A serine at the start of a helix, directly after a loop aspartate, marked the site addressed on this *Streptomyces* isochorismatase. The binder was an antibody Fv. All structures and outcomes described here came from a model, and none was checked by experiment.

Target sequence: MAMTLAQLRNDVADVLGEDPADIPDDENLVDYGLDSVRLMSLAGRWNRDHGIEVAVTDLSEEPALEKWAVLLGVTG

Starting design: VH: QVQLQQPGAELVMPGASVKLSCKASGYTFKSYYIHWVKQRPGEGLEWIGEIFPKNGKTNDNQKFKGKATLTVDKSSSTAYMQLSSLTSEDSAVYYCARGGDILLGRGADDYWGQGTSVTVSS VL: DIQMTQSPSSLSASLGGKVTITCKASQDILGFLAWYQHKPGKGPRLLIHYTGFLEPGIPSRFSGSGSGRDYSFSISNLEPVDIATYYCLQGILLRTFGAGTKLELK

Modelled complex:
């Protein structure tokens, strides 16, 4: 059920078409190609795979890995 | 100043393919989506798809799968759309646009090319 | 897939008047709606993003409002330069244009 930081990073890298190592923790993911389509895909994936309910608008406020880790309750 | 240059017209034969260009200038090409839009004579605007030039990934309208293929050449700051197996239904004006995302705050599609008029001869 | 129903398909109005165009989405689009002006021989022009935010250089006589599935666009104090076709566009799930509204002078 709980998502790890590695899973979060891999999911984001997957929808952006980036290497996970190339995505910074603290930068705006819009600069890396995040858009509403990819954001909705991530939210849907996280609901299906981890039972996470997160509002797309909450994710859009500060679209960065470290902020999402907090919002999504990511563990280790 | 942001500009998207498209050729004015293309005359093509049924069954052939055509590759439409959209040359961008005045901004960091790789950092913004390029969208493609179709308008048949007397009809409205129809979204075809988008490409993110940094990584070449696309999102496409299912209606155009198999018809339209989106690519970029980052070294020339040029986006391309190839239309295959042309029929009279493909005769239209095709626009490219630089866009952000309405949700994520880079504005909507805010700079547009003038369009390429494709005529498929019968 | 999100469908956009734009009304009316054409509209006839007097100079100095006001017109209102509506778009209804097939599902909640959370305000992610833009309005475009399109004149023959030119690329479309973005007027309003995110329901009601005017783009730079767009006169305040253009306005937009709405929420959920229901959105409207108005032009006050109509001028001859406003003769065009107007489109809404949803952008929360892919992109879908409304069918357009052709604005004519009486």

Binder residues carry the prefix H: (heavy chain) or L: (light chain), target residues carry none, and numbering is sequential along each chain. Initially, CDR-H3 lay against that serine, Ser36, and its neighbour Asp35, reaching as far as Val30 and Ser60. CDR-H1 and CDR-H2 faced Tyr32, Gly33, Arg38 and the region around Gly17, while CDR-L3 met Ser36 and Met40. Each trial modified the parent sequence, the best design up to that point, and was compared with it.

## Trial 1: H:103 and H:106

H:Leu103Tyr + H:Arg106Lys weakened predicted binding. In the parent, these CDR-H3 residues supplied a leucine contact with Ser60 and an arginine that lay against Val30 and formed a salt bridge with Asp31. The variant could not be placed reliably, so neither substitution could be singled out.

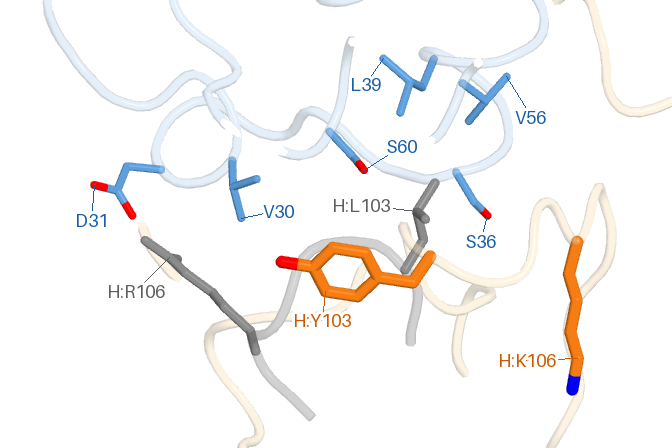
H:Leu103Tyr + H:Arg106Lys near Val30, Asp31 and Ser60, with old side chains in gray, new ones in orange and target residues in blue. These views use one predicted model apiece and draw its polar contacts as dashes; the description keeps to bonds found in a majority of the models.

## Trial 2: H:57

H:Lys57Arg left predicted binding essentially unchanged. The CDR-H2 lysine had rested against Gly17, whereas the arginine kept the charge but only grazed Leu16, Gly17 and Arg38. The parent was retained.

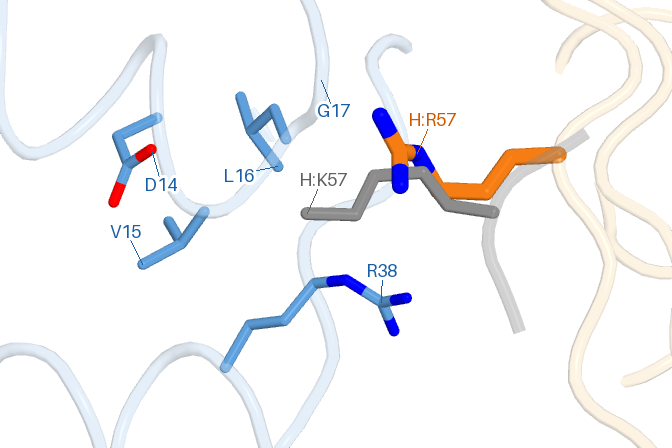
H:Lys57Arg near Leu16, Gly17 and Arg38.

## Trial 3: H:101

With H:Asp101Leu, the design was less likely to bind, by the model. Despite lying near the like-charged Asp35, this CDR-H3 aspartate had hydrogen-bonded to the backbone and side chain of Ser36. Leucine cannot make those bonds, which may explain why no dependable pose emerged.

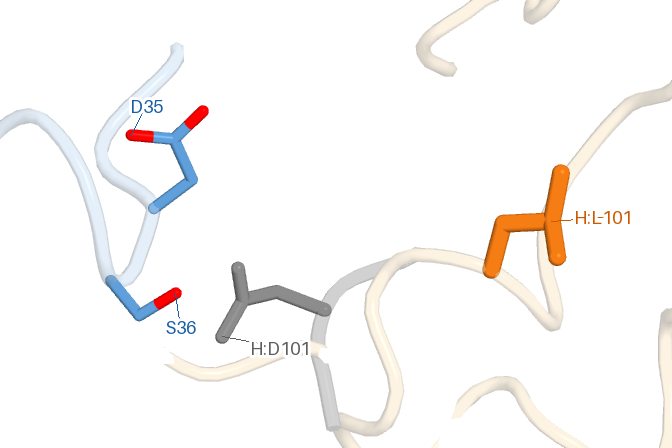
H:Asp101Leu, superposed on the parent pose, beside Asp35 and Ser36.

## Trial 4: H:33, H:101 and H:103

Predicted binding was weaker for H:Tyr33Asn + H:Asp101Val + H:Leu103Arg. In CDR-H1, H:Tyr33 had hydrogen-bonded to Asp35, Arg38 and the Gly33 backbone. It was replaced along with the aspartate at Ser36 and the leucine at Ser60, and the resulting pose was too uncertain to apportion the loss.

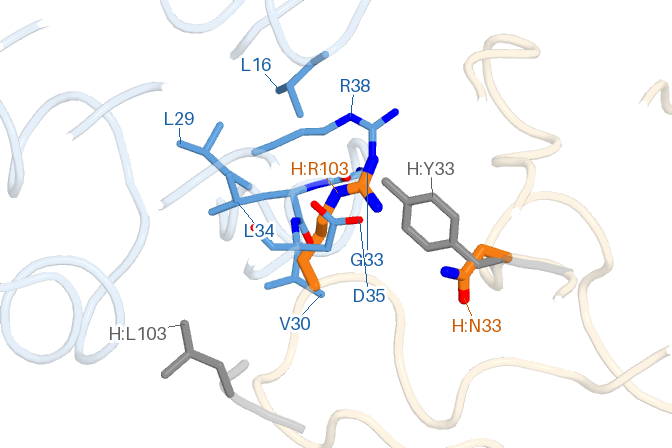
H:Leu103Arg and H:Tyr33Asn, superposed on the parent pose, near Val30, Gly33, Asp35 and Arg38.

## Trial 5: H:52, H:57 and H:101

H:Phe52Asn + H:Lys57Arg + H:Asp101Val made binding less likely, by the model. The variant lacked both the CDR-H2 ring that had covered Tyr32 and Gly33 and the aspartate that had held Ser36, and its placement was unresolved. Since H:Lys57Arg alone had been neutral, the other substitutions were the likelier causes.

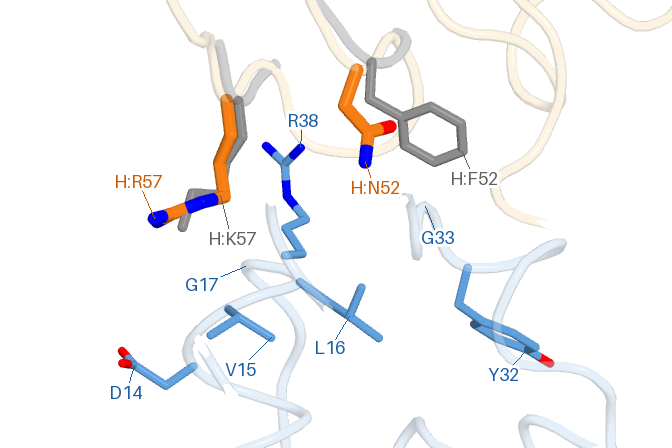
H:Lys57Arg and H:Phe52Asn, superposed on the parent pose, near Gly17, Tyr32 and Gly33.

## Trial 6: H:54 and H:57

H:Lys54Arg + H:Lys57Arg strengthened predicted binding and became the parent sequence. Where H:Lys54 had only skimmed Glu18, Asp31 and Tyr32, the arginine hydrogen-bonded to the Asp31 backbone and lay against Tyr32. H:Arg57 bonded to the backbone of Val15 and Leu16, although it approached the like-charged Arg38, which lost its salt bridge with H:Glu50.

Guanidinium groups suit backbone carbonyls and aromatic rings. Given trial 2, the gain probably depended on H:Arg54, alone or in concert with H:Arg57.

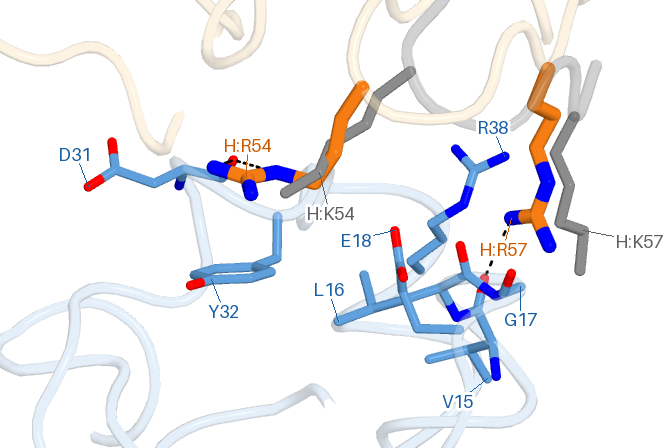
H:Lys54Arg + H:Lys57Arg near Val15, Leu16, Asp31, Tyr32 and Arg38.

## Trial 7: H:31, H:103 and L:92

The model judged H:Ser31Thr + H:Leu103Phe + L:Ile92Leu more likely to bind, and all were carried forward. H:Thr31 kept the serine's contact with Asp31. The larger ring of H:Phe103 met Val56 and Thr57 instead of Ser60, while L:Leu92 exchanged Met40 for glancing contact with Ser36 and Val37. Better nonpolar coverage by the ring was a plausible cause, but no variant isolated it.

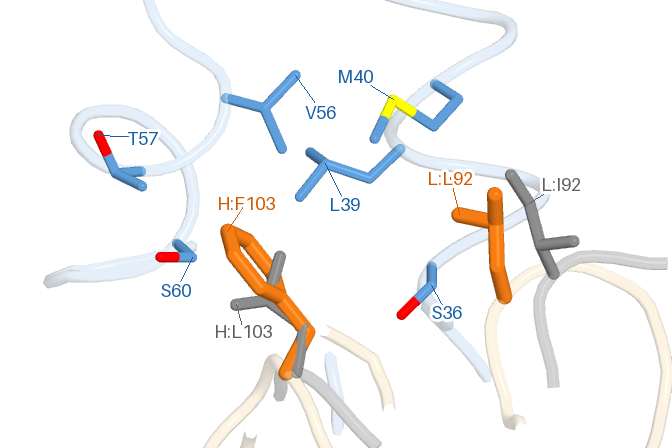
H:Leu103Phe and L:Ile92Leu near Ser36, Met40, Val56, Thr57 and Ser60.

## Trial 8: H:52, L:91 and L:93

Predicted binding was much weaker after H:Phe52Trp + L:Gly91Phe + L:Leu93Ala. H:Phe52 had been seated on Asp31, Tyr32 and Gly33, while in CDR-L3, L:Gly91 had brushed Ser36 and L:Leu93 had brushed Val37. The added bulk may have caused crowding, but the model offered no trustworthy pose to confirm this.

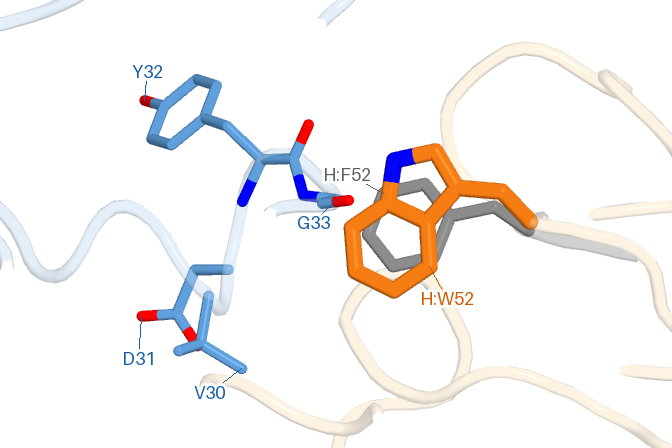
H:Phe52Trp, superposed on the parent pose, beside Asp31, Tyr32 and Gly33.

## Trial 9: H:52

H:Phe52Tyr made the design far less likely to bind, by the model. The tyrosine stayed against Tyr32 and Gly33 and added hydrogen bonds to the backbone from Asp31 to Gly33. H:Arg54, however, traded its bond to the Asp31 backbone for a salt bridge with Glu18, and H:Phe103 left Thr57. The hydroxyl may have disturbed an already close fit.

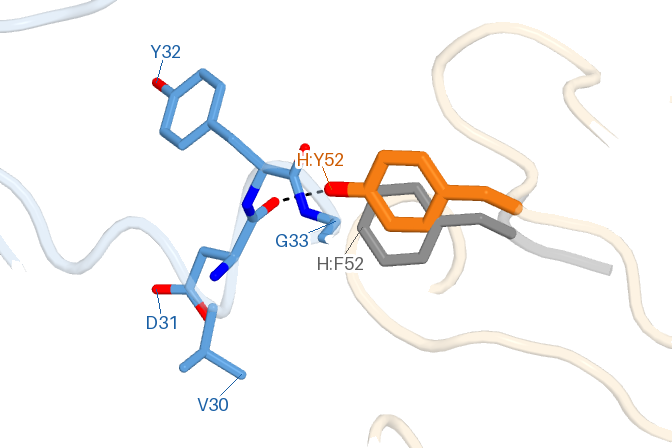
H:Phe52Tyr beside Asp31, Tyr32 and Gly33.

## Trial 10: H:50 and H:101

H:Glu50Gln + H:Asp101Met gave weaker predicted binding. In CDR-H2, the glutamine replaced a like-charge encounter with Asp35 by a hydrogen bond. The methionine gave up the aspartate's bonds to Ser36 and found no lasting contact. As trial 3 suggested, that loss probably outweighed any electrostatic relief.

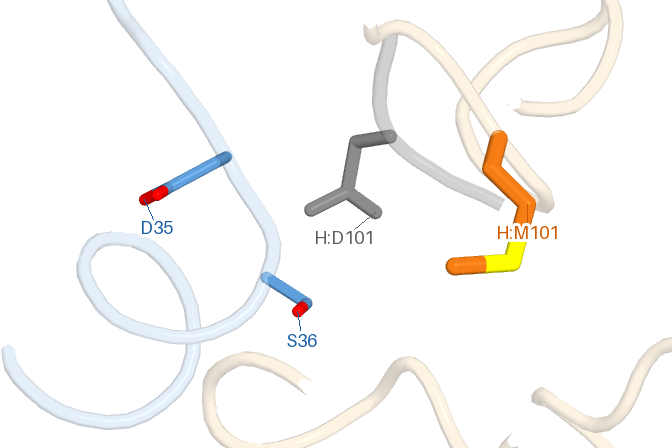
H:Asp101Met near Asp35 and Ser36.

## Trial 11: H:31, H:57 and L:92

For H:Thr31Arg + H:Arg57Glu + L:Leu92Phe, predicted binding was far weaker. Larger side chains replaced those beside Asp31 and near Ser36 and Val37. Glutamate, although opposite in charge to Arg38, could not donate the arginine's hydrogen bonds to the Val15 and Leu16 backbone. With no reliable pose, the cause remained open.

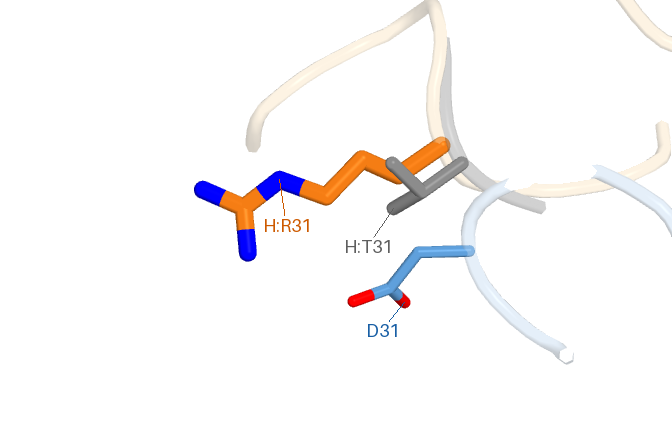
H:Thr31Arg, superposed on the parent pose, beside Asp31.

## Trial 12: H:99

H:Gly99Met made the design more likely to bind, by the model, and entered the parent sequence. Neither residue at this CDR-H3 position made steady contact with the target, so the effect was presumably indirect, perhaps through loop conformation. H:Tyr33 gained contact with Arg38, H:Leu104 with Ser36 and L:Phe32 with Val37. Meanwhile, H:Glu50 and H:Asp101 eased away from Asp35, and H:Leu104 left Leu34.

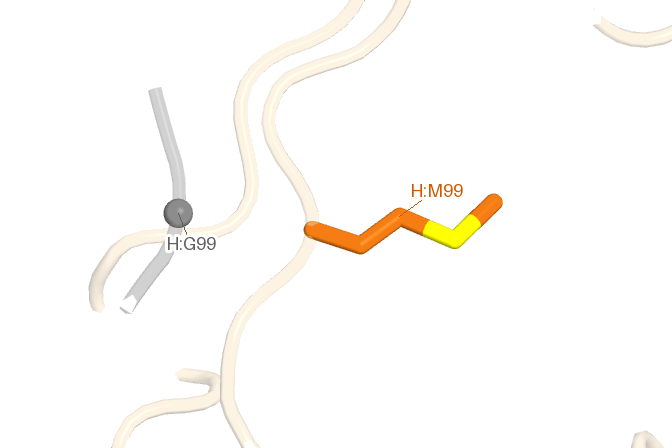
H:Gly99Met, with no target residue close enough to be drawn.

## Trial 13: H:52

H:Phe52Trp on its own yielded weaker predicted binding. The larger ring covered Asp31, Tyr32 and Gly33 just as phenylalanine had. H:Leu104 shifted from Ser36 to Asp35, and H:Arg106 gained a salt bridge with Asp31. These contacts did not clearly explain the decline.

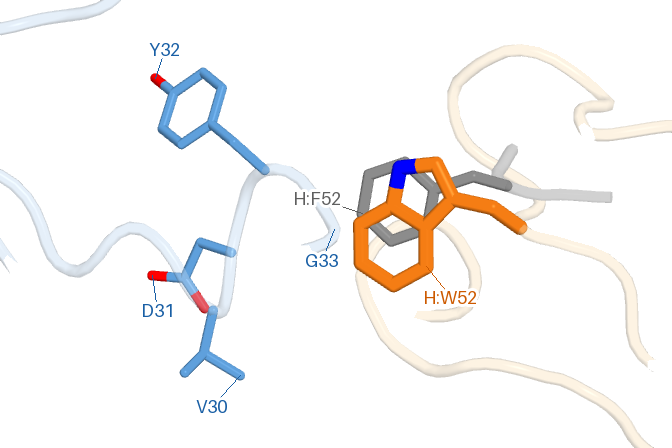
H:Phe52Trp beside Asp31, Tyr32 and Gly33.

## Trial 14: H:32, H:53 and H:101

By the model, H:Tyr32His + H:Pro53Ala + H:Asp101Asn was much less likely to bind. H:32 in CDR-H1 and H:53 in CDR-H2 had no consistent target contact before or after. The asparagine lost the aspartate's bonds to Ser36, the pose shifted, and H:Phe103 and H:Leu104 also left that serine.

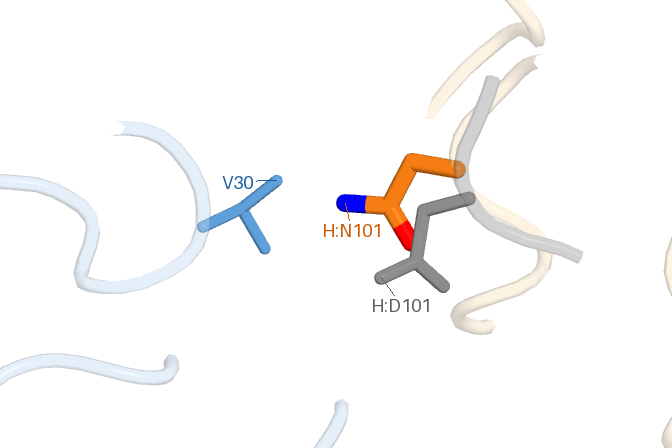
H:Asp101Asn with Val30, the parent binder being superposed on the new pose.

## Trial 15: H:101

H:Asp101Asn alone greatly weakened predicted binding, showing that it could account for the previous result. The asparagine abandoned Ser36 and only brushed Leu34 and Asp35, and H:Phe103 and H:Leu104 again lost the serine. Because asparagine resembles aspartate in size, the charge probably mattered: a carboxylate is well suited to a serine hydroxyl and the exposed backbone amides at the start of a helix.

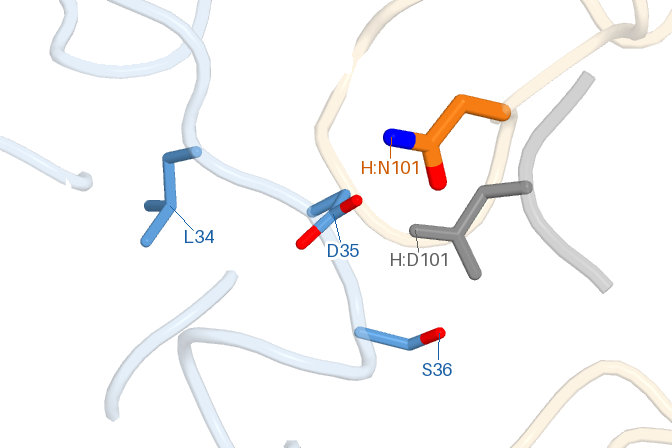
H:Asp101Asn near Leu34, Asp35 and Ser36.

## Final design and requirements of the site

The best design came from trial 12 and carried H:Ser31Thr + H:Lys54Arg + H:Lys57Arg + H:Gly99Met + H:Leu103Phe + L:Ile92Leu. Its predicted binding was much stronger than that of the starting design, although the interface was modelled with only moderate confidence.

Final sequence: VH: QVQLQQPGAELVMPGASVKLSCKASGYTFKTYYIHWVKQRPGEGLEWIGEIFPRNGRTNDNQKFKGKATLTVDKSSSTAYMQLSSLTSEDSAVYYCARMGDIFLGRGADDYWGQGTSVTVSS VL: DIQMTQSPSSLSASLGGKVTITCKASQDILGFLAWYQHKPGKGPRLLIHYTGFLEPGIPSRFSGSGSGRDYSFSISNLEPVDIATYYCLQGLLLRTFGAGTKLELK

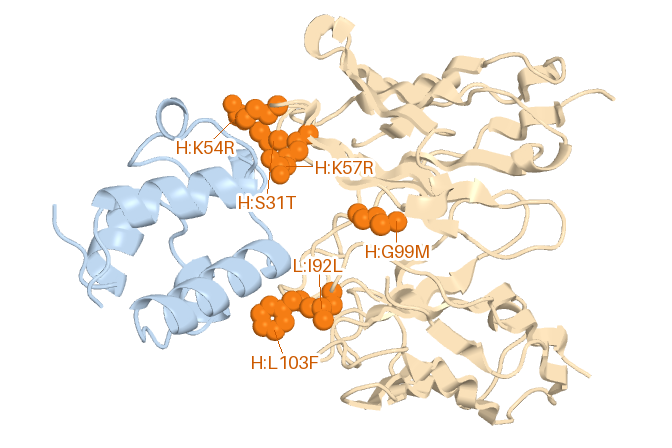
The final complex, with the target in pale blue, the binder in pale orange and side chains that differ from the start as orange spheres.

The predictions most clearly favored aspartate at H:101, bonded to Ser36, and phenylalanine at H:52, against Asp31, Tyr32 and Gly33. They also favored methionine at H:99, behind the interface, and arginine at H:54, facing the Asp31 backbone and Tyr32, in company with H:Arg57. Phenylalanine at H:103, over Val56 and Thr57, was supported only in combination.

H:Tyr33 and H:Glu50 supplied polar partners for Arg38 in the final model, and H:Asn55 bonded to the stretch from Leu16 to Glu18. H:Leu104, L:Phe32 and L:Leu92 provided nonpolar cover around Ser36, Val37 and Met40, although none of these roles was tested in isolation.

The predictions argued against neutralizing H:101, even to escape Asp35, and against adding a hydroxyl or a larger ring at H:52, even where new hydrogen bonds or salt bridges appeared.